Engineer: The target is dynein light chain from teleost fish: MAETAESKKEEADYKRLHSFPLIRHTDMPEEMRVETMELCVTACEKFATNNESAAKMIKESMDKKFGSSWHVVIGEGFGFEVTHEVKNLLYMFFGGSLAVCVWKCS

The starting design is a 90-residue minibinder: MYRIKLSPGVYGGVAYVTAIVDDLDENGEPKRGTLIEQAAGDGENSEEELDIEVIDASDLDEEEALEKARELAEEVLEEFIEKRRKKKSQ

Where do they meet?

Analyst: The binder's third strand pairs with a target strand, making backbone hydrogen bonds to target Phe80, Val82 and His84. Binder side chains also cover a neighbouring target surface that includes Arg24, His25, Tyr91 and Phe93. All structures and binding effects here are computed, not measured.

Engineer: Each candidate makes swaps in the reference, the best binder so far. What does Lys31→Met + Arg32→Lys do?

Analyst: It scores about level, so the reference stays. On the third strand, either side chain at 31 only grazes target Val86. Lys32 settles against target Thr83, which the arginine only brushes.

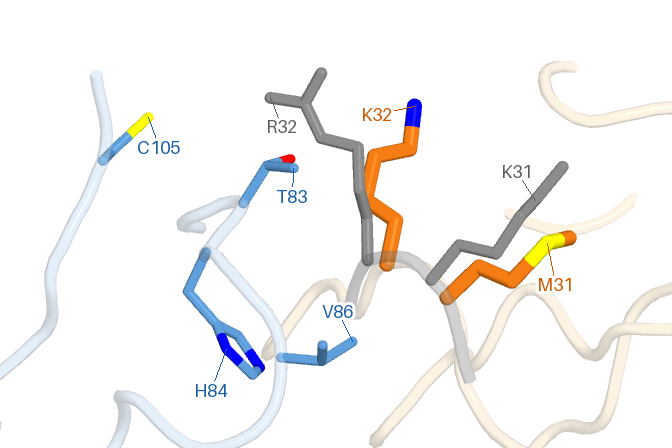
Lys31→Met + Arg32→Lys near target Thr83 and Val86, with old side chains gray, new ones orange and target residues blue. Each close-up shows one of several predicted models, with close polar atoms joined by dashes; the text follows the consensus of the predictions, so the two can differ.

Engineer: And Leu35→Pro?

Analyst: That is a far poorer predicted binder. Leu35 rests against target His25, Phe80, Leu89 and Tyr91 and pairs with the backbone of target Val82. The candidate cannot be placed reliably, but proline lacks an amide hydrogen and probably disrupts the strand pairing.

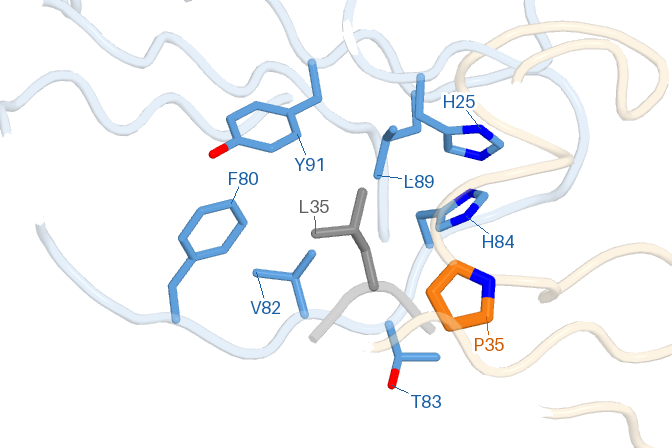
Leu35→Pro laid onto the earlier pose, near target Phe80, Val82 and Tyr91.

Engineer: What about Tyr11→Phe, on the first strand?

Analyst: It roughly ties and is not kept. Hydrogen bonds to the backbone of target Phe94, Gly95 and Gly96 disappear, but the ring still meets target Phe93. A new backbone bond between binder Gly12 and target Gly96 may compensate.

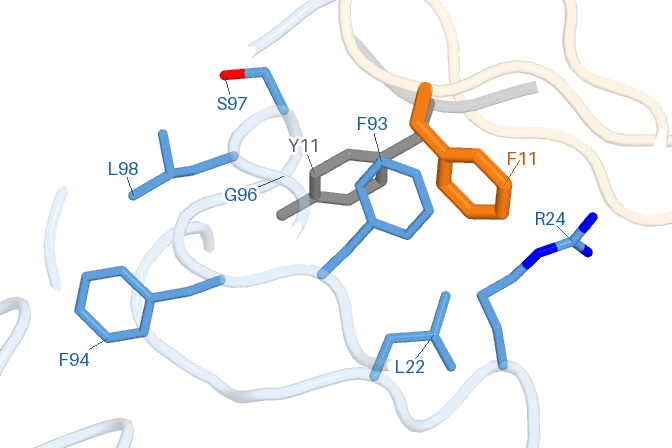
Tyr11→Phe beside target Leu22, Phe93 and Gly96.

Engineer: Glu49→Phe, on the fourth strand?

Analyst: It scores above the reference and replaces it. The glutamate has no lasting target contact, whereas the ring lies against target Arg24 and Phe93. Covering these flat side chains plausibly extends the interface. Binder Ser7 also gains a hydrogen bond to that arginine.

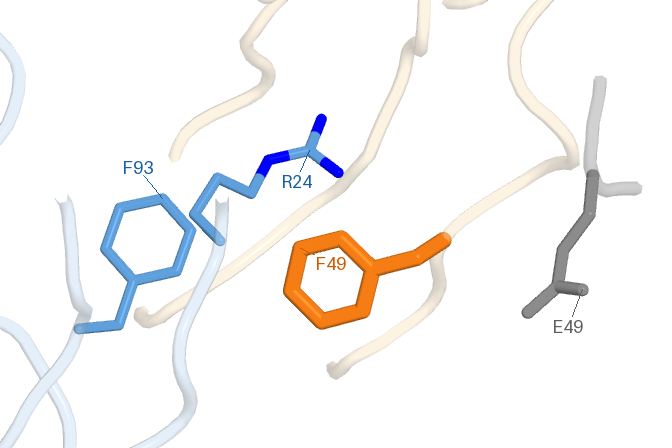
Glu49→Phe by target Arg24 and Phe93, with the old binder laid onto the new pose.

Engineer: How does Ile36→Val + Glu37→Asp fare?

Analyst: It scores far below the reference. Both third-strand side chains shorten, yet 36 still touches target Glu81, and 37 keeps its hydrogen bonds and packing with target Phe80 and Tyr91. The contacts don't explain the drop.

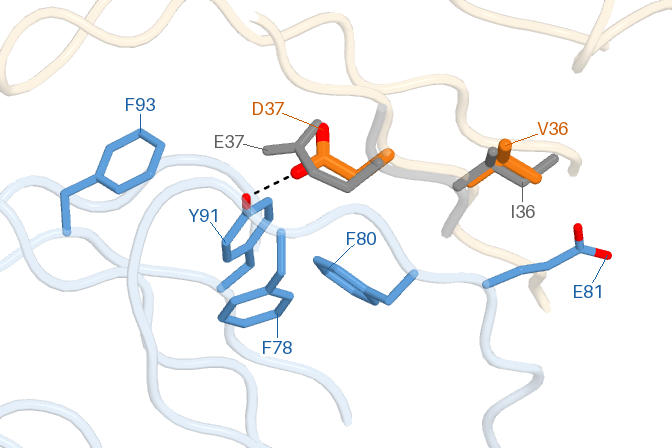
Ile36→Val + Glu37→Asp against target Phe80, Glu81 and Tyr91.

Engineer: Gly33→Asp?

Analyst: Predicted binding is essentially unchanged, so glycine stays. Aspartate keeps the backbone bond to target His84 and adds packing there and on target Val86. Its negative charge sits near target Asp27, which may cancel the benefit.

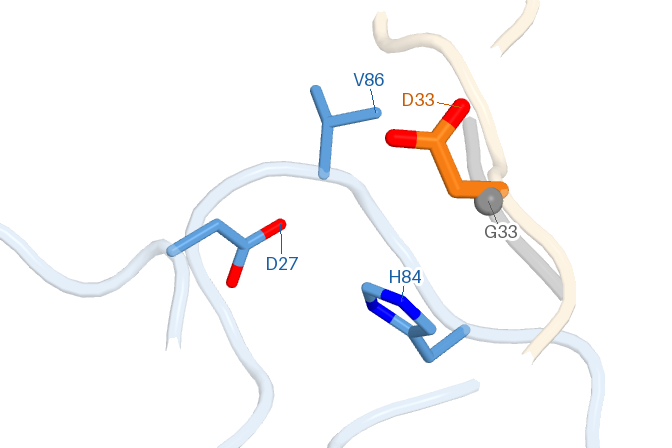
Gly33→Asp near target Asp27, His84 and Val86.

Engineer: What happens with Gly12→Gln + Phe49→Trp?

Analyst: The pair makes a poorer predicted binder. Gln12, in a loop, presses on target Gly96 and Ser97, which glycine hardly reaches, and Trp49 keeps the phenylalanine's partners. However, binder Tyr11 leaves target Phe94, and binder Tyr16 loses its hydrogen bond to target Gly77. Added bulk at either site may displace them.

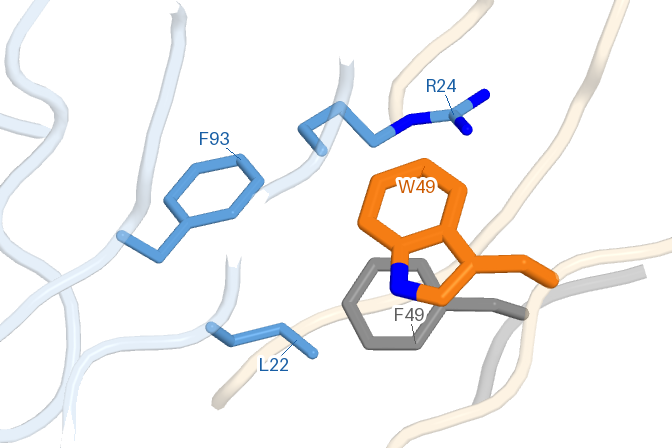
Phe49→Trp beside target Leu22, Arg24 and Phe93.

Engineer: And Gly33→Leu?

Analyst: This one scores below the reference. The backbone bond survives, and leucine adds contact with target Asp27 and His84. A large greasy group is probably a poor neighbour for that carboxylate.

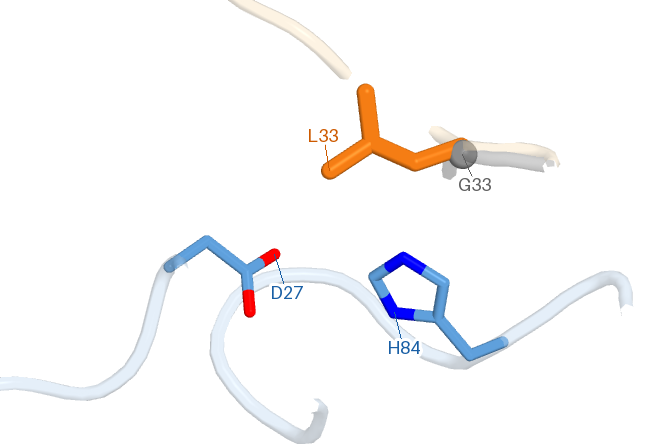
Gly33→Leu near target Asp27 and His84.

Engineer: Gly33→Ala + Phe49→Glu?

Analyst: It is a poorer predicted binder. Ala33 adds packing on target His84, while position 49 trades its ring contacts for a salt bridge to target Arg24, and binder Ser7 loses a bond to that arginine. The earlier single swap at 49 makes the lost ring the likelier cause.

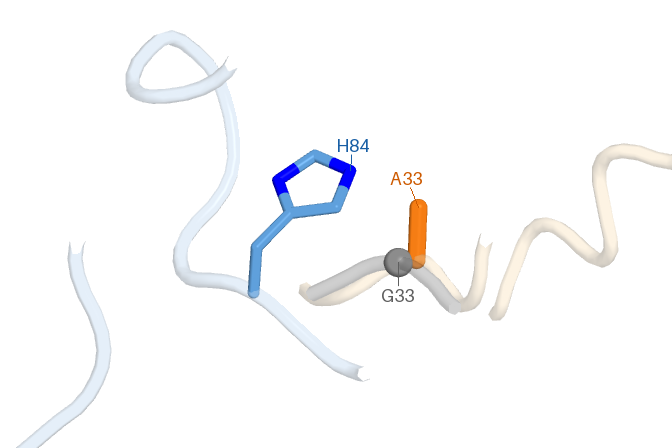
Gly33→Ala beside target His84.

Engineer: How about Thr18→Ser + Arg32→Pro?

Analyst: Together they score far below the reference. On the second strand, Ser18 keeps threonine's hydrogen bond to target Arg24 but loses its packing on target Tyr91. Pro32 gives up contact with target Thr83 and may distort the pairing strand. Either could be responsible.

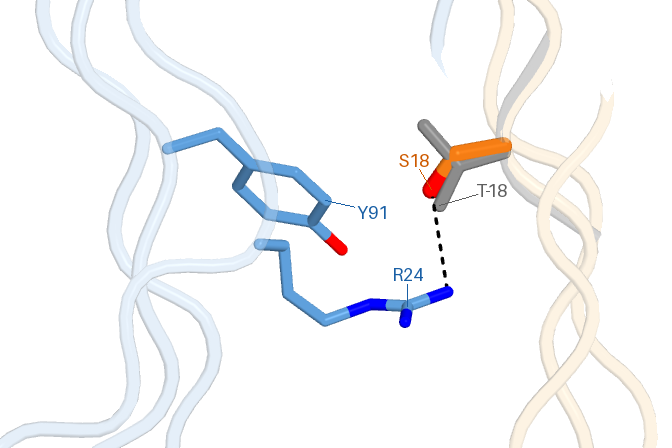
Thr18→Ser near target Arg24 and Tyr91.

Engineer: Lys31→Ile + Gly33→Ser?

Analyst: That gives a better predicted binder, and both swaps join Phe49 in the reference. Ile31, like lysine, only skims target Val86. Ser33 keeps the backbone bond to target His84 and adds packing against it. Both new residues generally suit strands better than those they replace, but their contributions can't be separated.

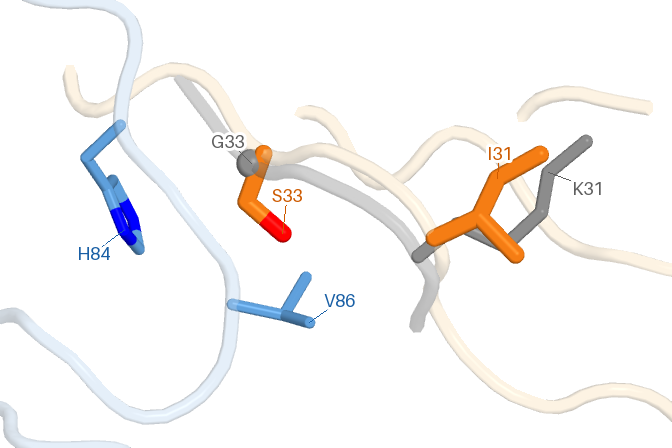
Lys31→Ile + Gly33→Ser by target His84 and Val86.

Engineer: What does Arg32→Lys do alone?

Analyst: It scores on a par with the reference, which keeps arginine. Both long, positive side chains lean on target Thr83, and they appear interchangeable.

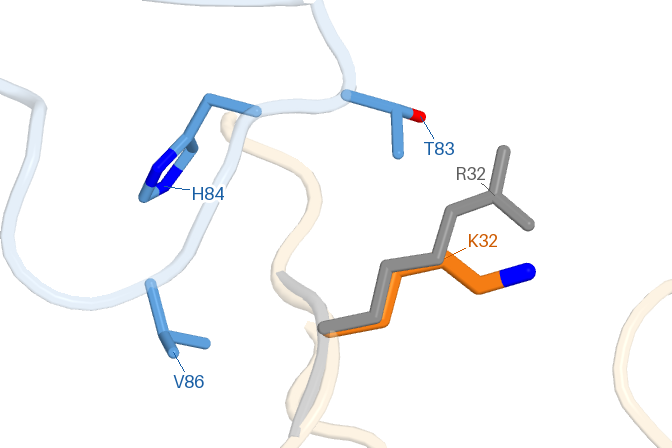
Arg32→Lys near target Thr83, His84 and Val86.

Engineer: Gly9→Ala + Leu35→Phe?

Analyst: The candidate scores below the reference. Ala9, on the first strand, makes fuller contact with target Arg24, while binder Thr18 loses its hydrogen bond to that residue. Phe35 keeps leucine's partners and adds target His25. Crowding at either position could outweigh the extra contact.

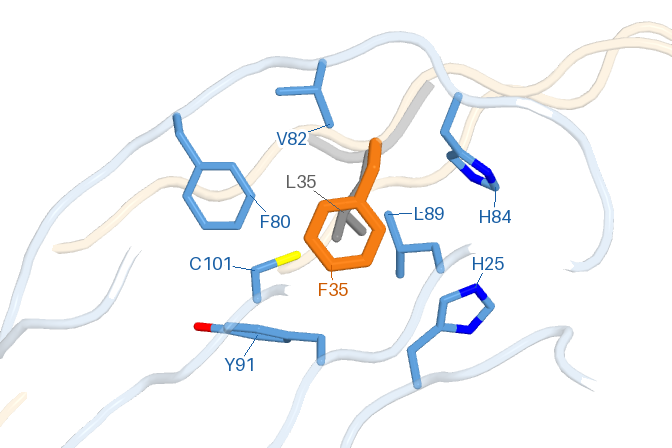
Leu35→Phe among target His25, Phe80, Leu89 and Tyr91.

Engineer: And Leu35→Lys + Ile36→Lys?

Analyst: The result is a much poorer predicted binder. Lys35 hydrogen-bonds to target His84 but loses target Phe80 and Tyr91, suggesting that charge suits this hydrophobic patch badly. Lys36 forms a salt bridge with target Glu81, but binder Arg70 loses its own bridge there.

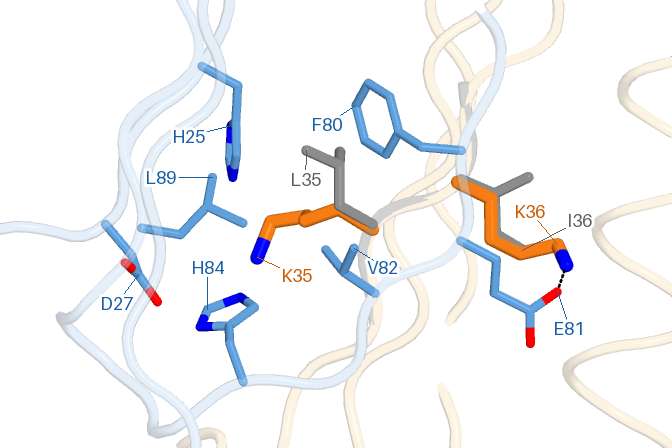
Leu35→Lys + Ile36→Lys near target Phe80, Glu81 and His84.

Engineer: Ala15→Asn, on the second strand?

Analyst: It scores above the reference and is carried forward. Neither residue touches the target consistently, and binder Tyr11 even loses its packing on target Phe94 and its bond to target Gly95. The contacts leave this gain unexplained.

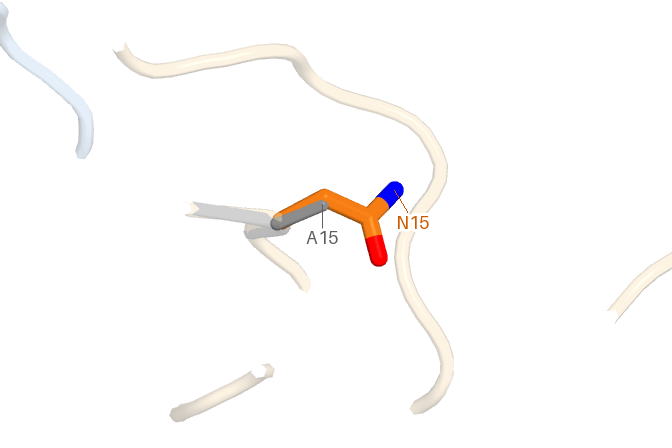
Ala15→Asn, with no target residue close enough to draw.

Engineer: What about Thr18→Tyr + Pro30→Phe?

Analyst: That pair scores far below the reference. Tyr18 lies against target Arg24 and His25 but lacks threonine's hydrogen bond to the arginine. Phe30, in a loop, contacts target Val86 more fully than proline does. The lost bond, added bulk or a looser loop could each contribute.

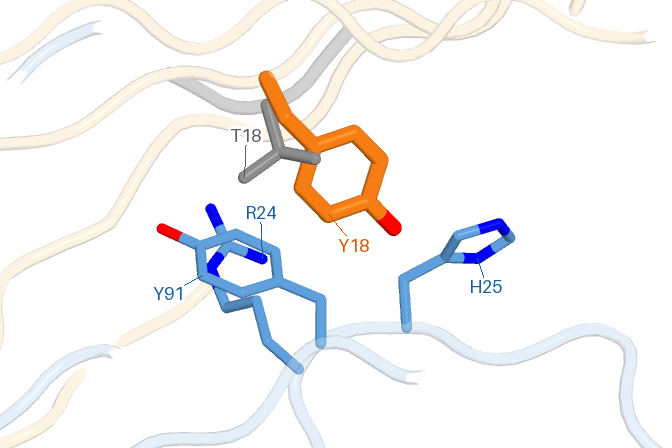
Thr18→Tyr beside target Arg24, His25 and Tyr91.

Engineer: Thr18→Val + Ser33→Thr?

Analyst: This is a poorer predicted binder. Val18 touches target Arg24 and Tyr91 but has no hydroxyl to bond with the arginine. Thr33 keeps serine's contacts with target His84. That points toward the missing hydroxyl, although neither swap is isolated.

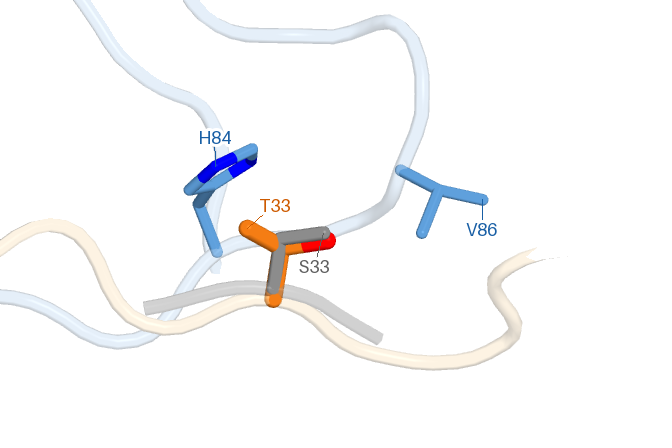
Ser33→Thr near target His84 and Val86.

Engineer: How does Glu47→Phe + Phe49→Tyr compare?

Analyst: It comes out about even, so the reference holds. Position 47 keeps target Leu22 and gains target Phe93, while 49 lets go of both and retains target Arg24. The fourth strand seems simply to redistribute its packing.

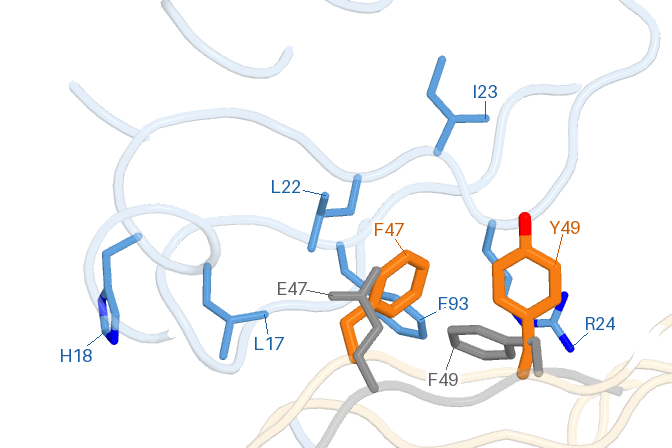
Glu47→Phe + Phe49→Tyr by target Leu22, Arg24 and Phe93.

Engineer: And Glu37→Phe?

Analyst: It scores far below the reference. The backbone pairing persists and the ring adds target Phe78 and Phe93, but the hydrogen bond to target Tyr91 is gone. Binder Tyr16 also shifts from target Gly77 to target Arg24. Despite the aromatic surroundings, a ring here apparently costs a useful polar bond and dislodges a neighbour.

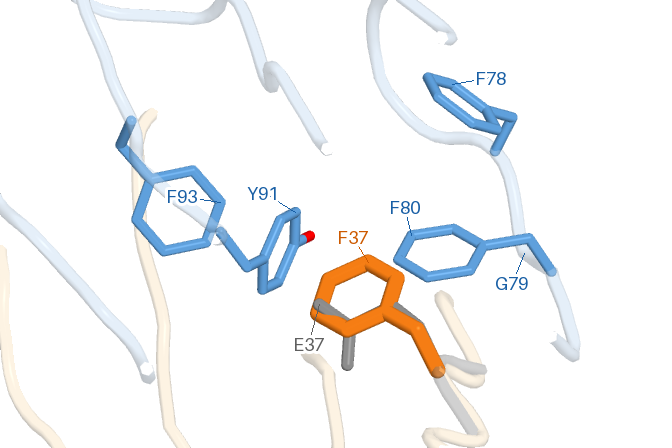
Glu37→Phe among target Phe78, Phe80, Tyr91 and Phe93.

Engineer: Which design is best overall?

Analyst: The one carrying Ala15→Asn + Lys31→Ile + Gly33→Ser + Glu49→Phe. It is a far better predicted binder than the start, with a confidently modelled interface. Its sequence is: MYRIKLSPGVYGGVNYVTAIVDDLDENGEPIRSTLIEQAAGDGENSEEFLDIEVIDASDLDEEEALEKARELAEEVLEEFIEKRRKKKSQ

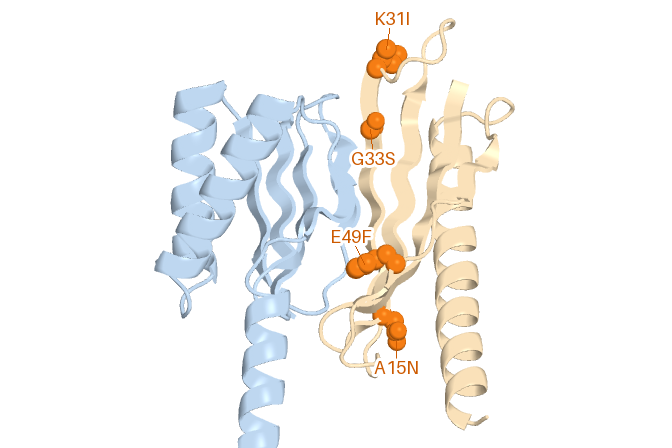
The final complex, with the target pale blue, the binder pale orange and side chains that differ from the start as orange spheres.

Engineer: So what does this target want from a binder?

Analyst: The predictions favor an unbroken strand, with binder positions 33, 35 and 37 paired to target His84, Val82 and Phe80. Leucine suits 35, against target Phe80, Leu89 and Tyr91, and glutamate suits 37, where it bonds to that tyrosine. At 33 they favor a small residue, with serine doing best alongside Ile31.

Beside the strand, they favor threonine at 18, bonded to target Arg24, and phenylalanine at 49, covering target Arg24 and Phe93. Binder position 11 takes tyrosine or phenylalanine, 32 takes arginine or lysine, and asparagine at 15 helps for no evident reason.

They disfavor proline at 35, leucine at 33 and phenylalanine at 37. With less certainty, because the swaps come in pairs, they also argue against charge or extra bulk at 35, shortening 36 and 37 together, and replacing binder Thr18.